# Editing a minibinder against a Mesorhizobium ATP-binding cassette protein

The target was an ATP-binding cassette domain-containing protein from an unclassified Mesorhizobium.

Target sequence: MVGRDIADLFKRESRPSGENLLEIKGLTTERITGIDLSVRKGEVLGIAGLMGAGRSELAKAIVGYDRRLGGTVSMNGIPVPPDSPHAAIVAGIGFAPEDRKHEALLMFRSILDNAALCVADRTSSFGLFSRRKALDVVSPLAAKMAIKAPDLDVPVAKLSGGNQQKVVLARWLARQPMLLILDEPTRGIDIGAKADIYRLIEELAAGGIGLILISSEMPELIGLADRVLVMAEGRITAELNRPHIDETSILRHAMPRAALQREGLAP

Starting binder: MRDYYRFTFVEKENGYLYEIAAWVDEEKGRARIEAVAFDLDRGTIVSTLELEVPLSDVKSIKELRDLAEKLLRRVKRIVERQ

Structure prediction before any mutation:
């Protein structure tokens, strides 16, 4: 009942273009097998699945963190070399992994310092940090994302979890990616801050950025995604399009084949 | 500033960003030094080392810089061993 009302809250006004941005054929690593998918410019592609289904492993395979055993990854028709996070960045792919304070943010440092990290060479002169150059890059991003703080010198540790996540995203956006992969971007964030992240995702897609959204929260996938791929046991088990993006369909295809057979739910 | 002093040095090497920053709070009588290695390609913090000392234990800005450089060298060794 309530899920249908939530889906209406995330309705988007922009349409994905017909132009493919990301194309993956047969992508295989030690943890995922034979993944085929595409993402159009301005499209939000949701990835659903239970714990251990391979969702984060898919993200890592795309961005070259894990060894590619087979298949191809292409951006704008140009192959992305395997096993190279740098090649993924050059191809225009950004990756925001599941939020872990120790992995993403310098908690003692300011919003400004954290947001400028990925473009430190553009914000330094002769190896020395330039506050003016950093403000030129970060201030427009912080405003666009509505980071709630008195100023950009506030240490990130004093921010809410939602505003901390916005700082992580701003850091990647400073590189102007064409595709952004978000792994559990709202985990551990209060309900009010989740709404801000949802609006940001919608605005990024409306601006033409392709998104891959990995989430264990079904209302997010149902409300934000244009399409949903369901994963189980390192494989894609279904592609769901509107109006068939719903909790029952996602759960049905997320269950491991053996579990379905034990319950008498599959042939 | 009369209550605060900060310097930051940034160095890029082999896809890593190394940053050393020190803050001096003369009003509170403390200094904080942080050395960071950041993986520019993955967007992740690889290592941090931090030290906070009473200013009574640091007799000059030169000593503060020496401590900062010591922390930076240690962070670089941690990265090189991984």
């Amino acid at each position: 009942m309530v899920g249908r009302d939530i889906a209406d809250l995330f309705k988007r006004e922009s349409r994905p273009s017909g132009e493919n941005l990301l194309e993956i054929k047969g992508l295989t690593t030690e943890r995922i097998t034979g993944i085929d998918l595409s993402v159009r410019k301005g499209e939000v592609l949701g990835i659903a699945g239970l714990m251990g289904a391979g969702r984060s492993e898919l993200a890592k395979a795309i961005v070259g963190y894990d060894r590619r055993l087979g298949g191809t990854v292409s951006m704008n028709g140009i192959p992305v070399p395997p096993d190279s996070p740098h090649a993924a960045i050059v191809a225009g792919i950004g990756f925001a992994p599941e939020d872990r304070k120790h992995e993403a943010l310098l908690m003692f440092r300011s919003i400004l310092d954290n947001a400028a990290l990925c473009v430190a060479d553009r914000t330094s002169s002769f190896g020395l940090f330039s506050r003016r150059k950093a403000l030129d890059v970060v201030s427009p991003l912080a405003a666009k994302m509505a980071i709630k703080a008195p100023d950009l010198d506030v240490p990130v540790a004093k921010l809410s979890g939602g505003n901390q996540q916005k700082v992580v995203l701003a850091r990647w956006l400073a590189r102007q990616p064409m595709l952004l992969i978000l792994d559990e971007p709202t985990r551990g964030i209060d309900i009010g801050a989740k709404a801000d992240i949802y609006r940001l995702i919608e605005e990024l897609a409306a601006g033409g950025i392709g998104l891959i959204l990995i989430s264990s929260e079904m209302p997010e996938l149902i409300g934000l995604a244009d399409r949903v791929l369901v994963m189980a046991e390192g494989r894609i088990t279904a592609e769901l399009n509107r109006p068939h993006i719903d909790e029952t369909s996602i759960l049905r295809h997320a269950m491991p084949r053996a579990a379905l057979q034990r319950e008498g739910l599959a042939p | 500033m009369r209550d605060y002093y900060r310097f930051t040095f940034v160095e890029k090497e082999n896809g890593y960003l190394y940053e050393i920053a020190a803050w001096v709070d003369e009003e509170k009588g403390r200094a904080r030094i942080e050395a960071v290695a950041f993986d520019l390609d993955r967007g992740t913090i690889v290592s941090t080392l931090e030290l906070e000392v009473p200013l009574s234990d640091v007799k000059s800005i030169k000593e503060l810089r020496d401590l900062a450089e010591k922390l930076l060298r240690r962070v670089k060794r941690i990265v090189e061993r991984q």

All structures and binding effects here are model predictions, and experiments might show otherwise.

## 1. Glu19 and Trp23

The first mutant put asparagine in place of Glu19 and phenylalanine in place of Trp23, on the binder's second strand. Glu19 had formed a salt bridge with target Arg109, and Trp23 had rested against it.

The pair was predicted to benefit binding and became the running best. Asn19 hydrogen-bonded to Arg109 while Phe23 kept the packing, so smaller side chains apparently sufficed, though neither edit could be credited alone.

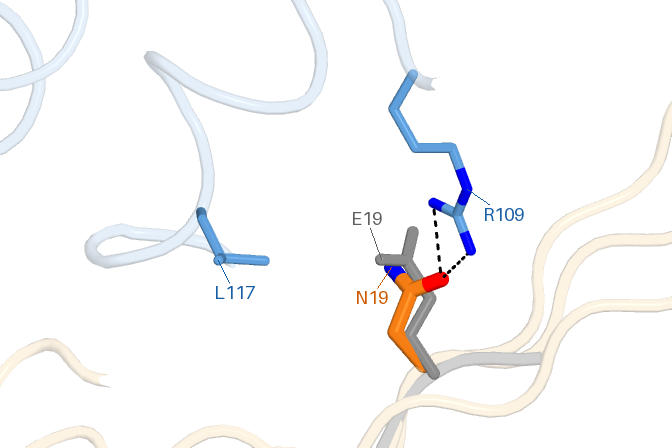
Asparagine (orange) in place of Glu19 (gray), with target Arg109 and Leu117 (blue). Here and below, any dashes link polar atoms that lie close in one sampled model; the text goes by what most predictions agree on, which may be fewer bonds.

## 2. Glu34

Leucine went in place of Glu34, a third-strand residue salt-bridged to target Arg109.

Predicted affinity came out far behind the running best, and no reliable bound pose emerged. Leucine cannot pair with a positive charge, which suggested that the salt bridge was an anchor.

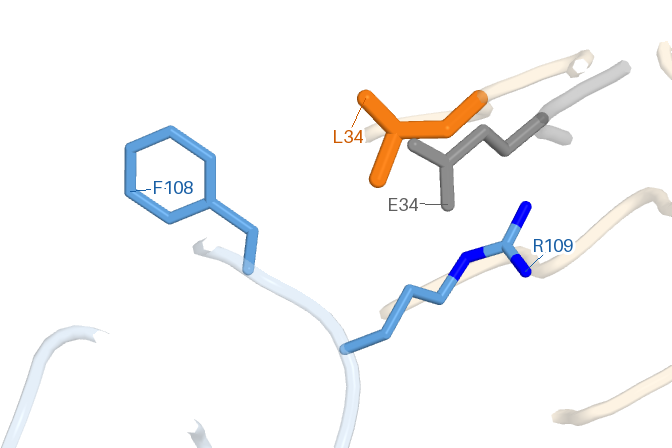
Leucine in place of Glu34, with target Phe108 and Arg109.

## 3. Val10, Ala21, Glu34 and Leu40

This mutant had leucine in place of Val10 and Ala21, and methionine in place of Glu34 and Leu40. Val10 had paired backbones with target Gly127, Ala21 had grazed Glu34's partner Arg109, and loop residue Leu40 had held target Cys118 and Arg175.

The set was a large predicted loss, with no dependable pose. Removing the acid at position 34 may again have been enough.

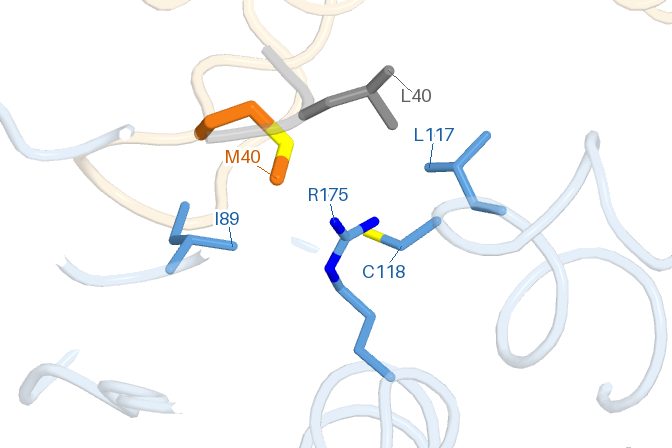
Methionine in place of Leu40, with target Ile89, Leu117, Cys118 and Arg175.

## 4. Thr8

Histidine went in place of Thr8, which lay against target Phe129 and tied the first strand to it through a backbone hydrogen bond.

The mutant was predicted to perform better than the running best and replaced it. His8 kept those contacts, and binder Tyr5 gained packing and a hydrogen bond with target Asp113, so the benefit may have been indirect.

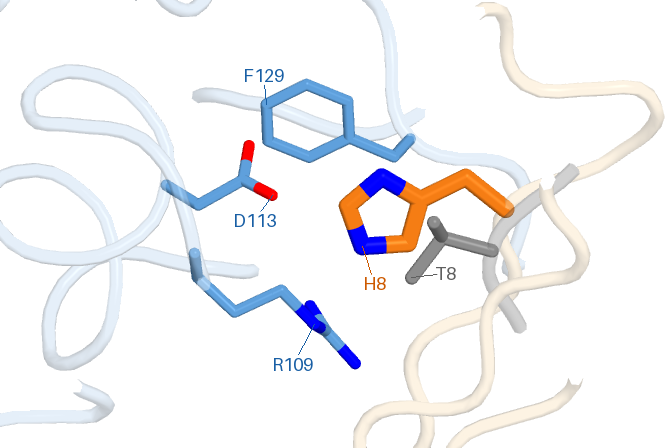
Histidine in place of Thr8, with target Arg109, Asp113 and Phe129.

## 5. Ile45

Arginine went in place of Ile45 on the fourth strand. The isoleucine had paired backbones with target Glu103 and nestled along the stretch from there to Leu106.

Computed affinity went down. Arg45 kept the pairing and hydrogen-bonded to the backbone of target His102, but let go of Ala104 and Leu105. That patch probably suited a compact hydrophobic side chain better.

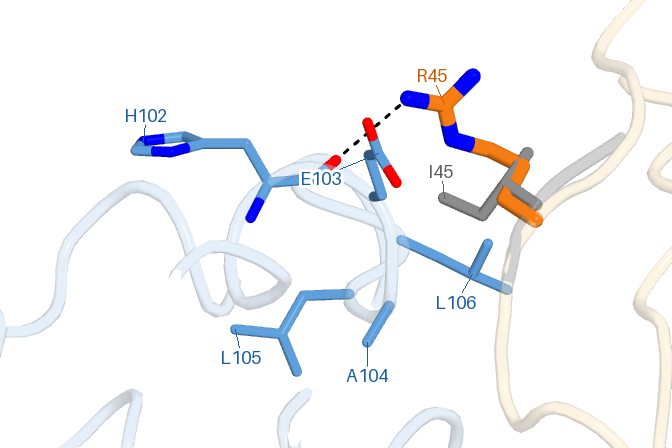
Arginine in place of Ile45, with target His102 through Leu106.

## 6. Val36 and Arg42

Next came isoleucine in place of Val36, a third-strand residue against target Leu106, and asparagine in place of Arg42, a loop residue whose backbone hydrogen-bonded to target Tyr65.

The edits were predicted to be detrimental. Both positions kept their partners and Asn42 added target Pro85, but binder Ile45 lost target Glu103 and Leu105. That disturbance may have been the cost.

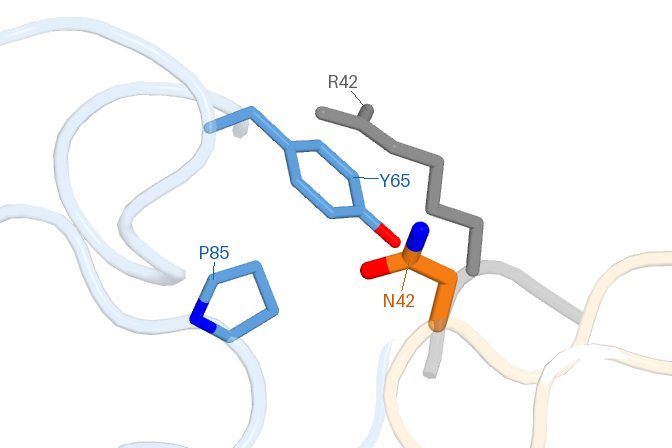
Asparagine in place of Arg42, with target Tyr65 and Pro85.

## 7. Phe23 and Leu40

Serine went in place of Phe23, which had leaned on target Arg109, and valine in place of Leu40, which had touched target Cys118.

Modelled affinity came out behind the running best. Ser23 made no lasting contact, and Val40 kept the backbone bond to target Arg175 but lost Cys118. Both replacements were probably too short to preserve the packing.

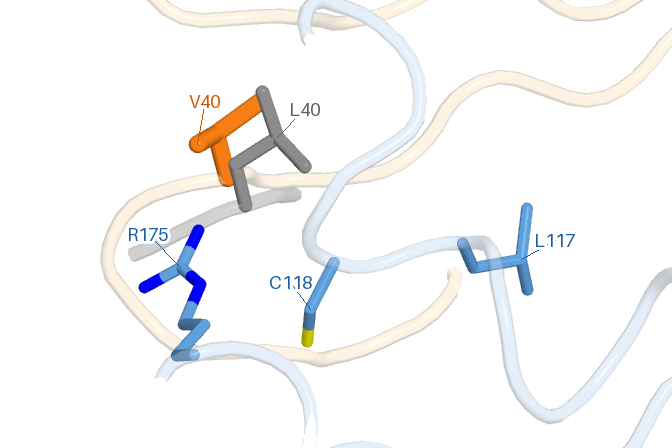
Valine in place of Leu40, with target Leu117, Cys118 and Arg175.

## 8. Phe38

Proline went in place of Phe38, whose ring reached from the third strand to target Leu117, Cys118 and Arg171.

The edit was a large predicted loss for binding. Pro38 retained only Leu117, and binder Ile45 came away from target Glu103. Besides removing the ring, proline lacks a backbone NH and may have distorted the strand.

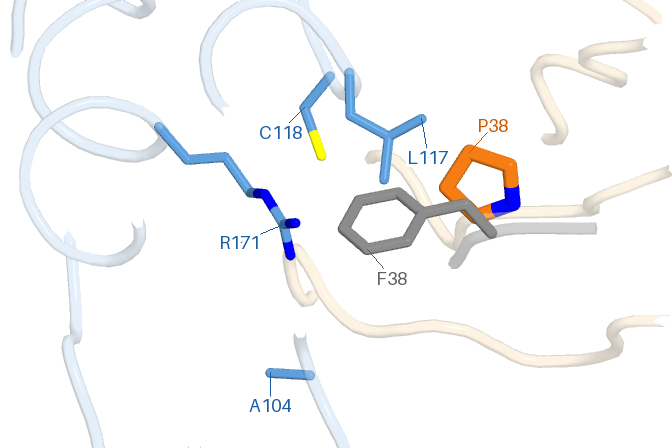
Proline in place of Phe38, with target Ala104, Leu117, Cys118 and Arg171.

## 9. Arg32 and Asp41

This mutant carried histidine in place of Arg32, which had brushed target Phe108 from the third strand, and glycine in place of loop residue Asp41, which had touched target Pro85 and hydrogen-bonded to His86.

It was predicted to perform far worse than the running best. His32 found no stable partner, Gly41 lost His86, and binder Leu40 lost its bond to target Arg175. Glycine may have loosened the loop, though it was not tested alone.

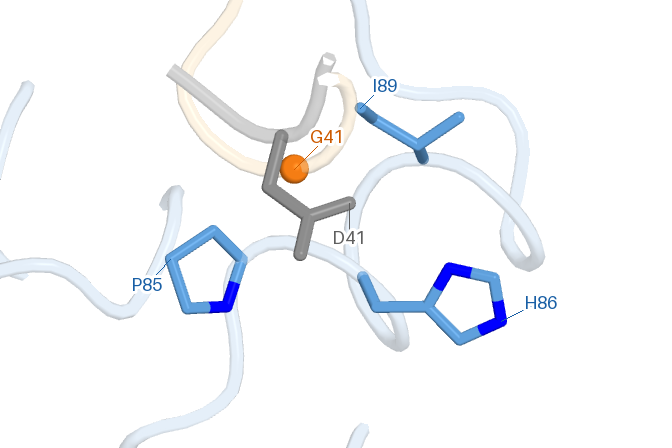
Glycine in place of Asp41, with target Pro85, His86 and Ile89.

## 10. Leu17

Lysine went in place of Leu17, a second-strand residue resting on target Leu117.

Predicted affinity went down sharply, even though Lys17 touched target Leu117 and Ala120 and hydrogen-bonded to the backbones of Ala116 and Leu117. The contacts did not explain the drop; partly burying a charge among hydrophobic residues was one possible cause.

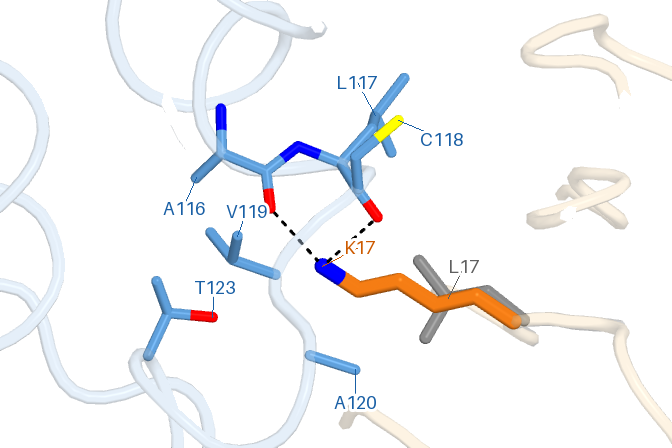
Lysine in place of Leu17, with target Ala116 through Ala120 and Thr123.

## 11. Gly15 and Glu34

Histidine went in place of Gly15, a loop residue with no regular target contact, and aspartate in place of Glu34, the salt-bridge partner of target Arg109.

Applied together, the edits were predicted to be beneficial, and both were carried forward. Asp34 kept the bridge and His15 remained free, while binder Val10 settled against target Gly127 and binder Asn19 gained a backbone hydrogen bond to Arg109. The shorter acid may have let the sheet sit closer.

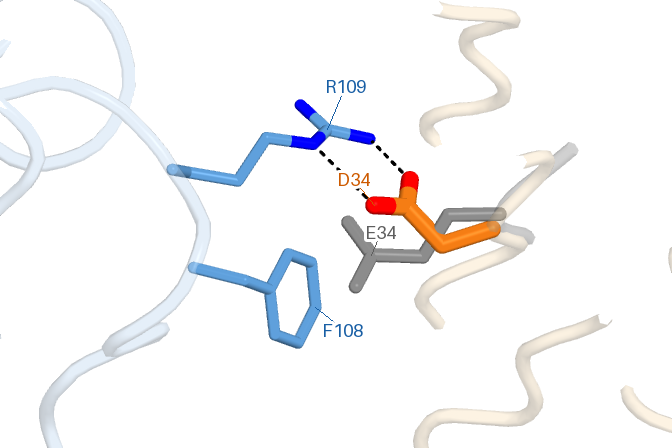
Aspartate in place of Glu34, with target Phe108 and Arg109.

## 12. Tyr5, Leu40, Asp41 and Arg42

This mutant put threonine in place of Tyr5, methionine in place of Leu40 and Asp41, and phenylalanine in place of Arg42. These loop residues had hydrogen-bonded to target Asp113, Arg175, His86 and Tyr65, respectively.

Computed affinity came out far behind the running best. Met41 packed around target Pro85, and Phe42 against target Tyr65 and Phe95, but the old residues' hydrogen bonds vanished. The added hydrophobic contact apparently could not compensate.

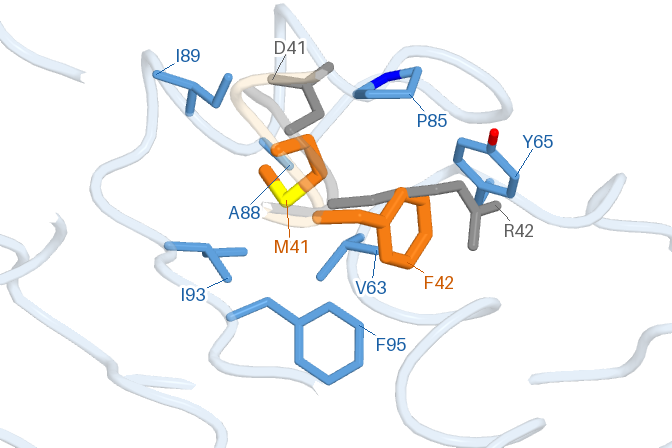
Methionine in place of Asp41 and phenylalanine in place of Arg42, with the old binder overlaid on the new pose near target Tyr65, Pro85, Ile89 and Phe95.

## 13. Phe9, Glu50, Glu52 and Arg77

The strands received methionine in place of Phe9, glutamine in place of Glu50 and phenylalanine in place of Glu52, and the helix glutamate in place of Arg77. Phe9 had lain against target Leu128 and Glu50 had skimmed target Phe108; the others had no consistent contact.

The set was a predicted gain and became the running best. The new residues touched the target lightly at most, but binder Val36 and Thr48 now met Phe108. That packing may have helped, though the edit responsible was unclear.

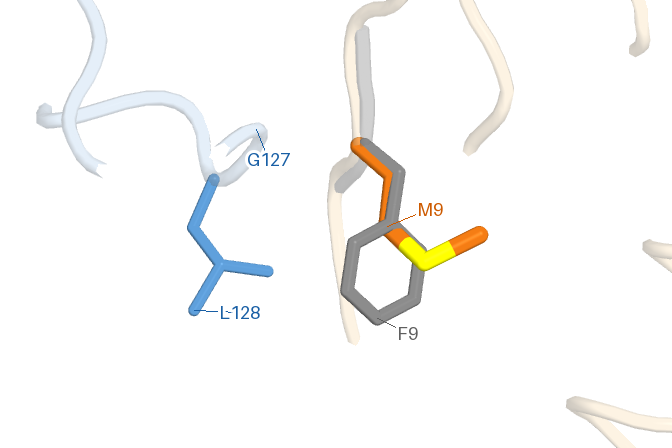
Methionine in place of Phe9, with target Gly127 and Leu128.

## 14. Asp3, Val46, Thr48 and Arg73

This mutant had glutamate in place of Asp3 in a loop, lysine in place of Val46 and valine in place of Thr48 on the fourth strand, and aspartate in place of Arg73 on the helix. Only Thr48 had a steady partner, target Phe108.

It was predicted to perform on par with the running best and was not kept. Val48, similar in shape to threonine, still met Phe108, and the rest stayed disengaged, which probably explained the tie.

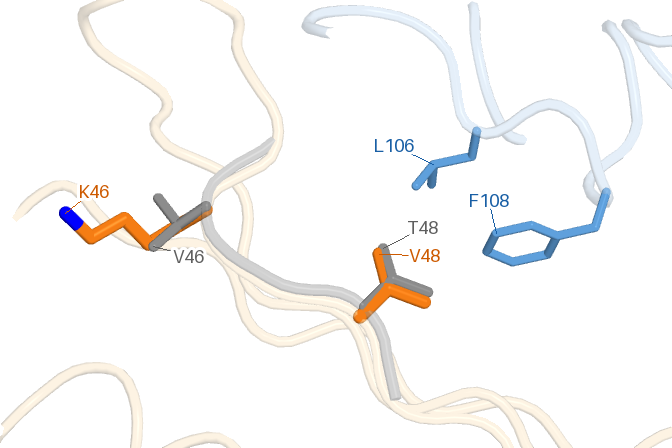
Valine in place of Thr48 and lysine in place of Val46, with target Leu106 and Phe108.

## 15. Ala21, Val36, Leu40 and Arg42

Arginine went in place of Ala21, isoleucine in place of Val36, glycine in place of Leu40 and methionine in place of Arg42. Ala21 had grazed target Arg109, Val36 had touched target Leu106 and Phe108, and the loop pair had held target Cys118, Arg175 and Tyr65.

Predicted affinity fell steeply. Arg21 formed a salt bridge with target Asp113 but crowded the like-charged Arg109, and binder Tyr5 lost Asp113. Ile36 lost Phe108, Gly40 lost Cys118, and Met42 lost the hydrogen bond to Tyr65. Repulsion and lost contacts could both have contributed.

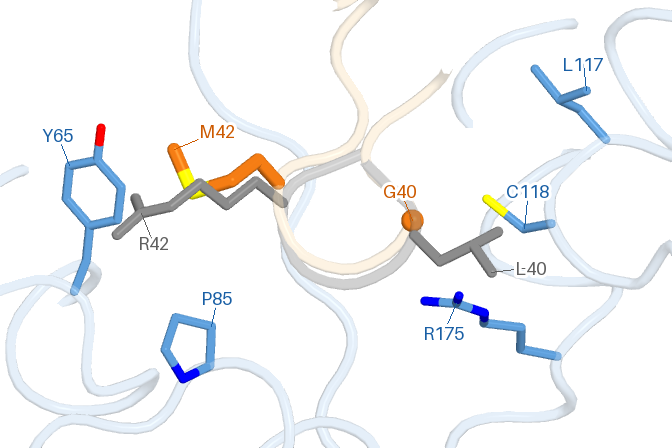
Glycine in place of Leu40 and methionine in place of Arg42, with target Tyr65, Pro85, Leu117, Cys118 and Arg175.

## What this target wants from a binder

The best design was mutant 13, which also carried the edits of mutants 1, 4 and 11. It was predicted to bind far better than the start, with a confidently modelled interface.

Final binder: MRDYYRFHMVEKENHYLYNIAAFVDEEKGRARIDAVAFDLDRGTIVSTLQLFVPLSDVKSIKELRDLAEKLLRRVKEIVERQ

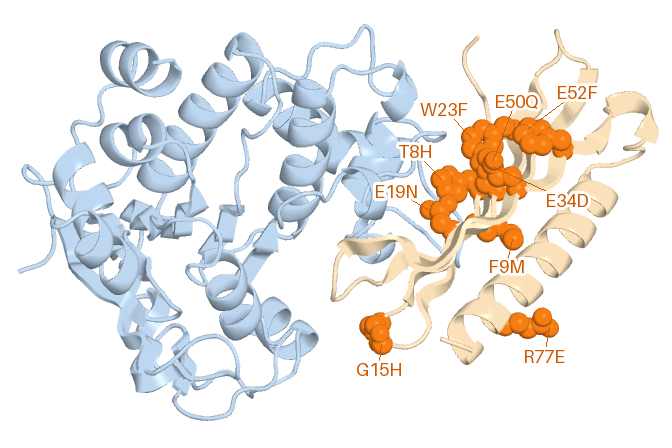
The final complex, with the target pale blue, the binder pale orange and side chains changed from the start as orange spheres.

The predictions favored surrounding target Arg109 with an acid at binder position 34, a hydrogen-bonding side chain at 19 and an aromatic ring at 23. They also favored hydrophobic residues: Leu17 and Phe38 against target Leu117, Leu40 against target Cys118, and Val36 and Ile45 against target Leu106. Backbone hydrogen bonds tied binder positions 8, 10, 40, 42 and 45 to the target, with histidine preferred over threonine at 8. Binder Tyr5 and Asp41 supplied polar contacts to target Asp113 and His86.

The predictions disfavored a hydrophobic residue at 34, a positive charge at 17 or 45, and proline at 38. Every mutant that altered the loop from Leu40 to Arg42 also fell behind, although always with other edits present. New contacts were no guarantee of better predicted binding, especially when they displaced existing hydrogen bonds or brought charge onto a hydrophobic patch.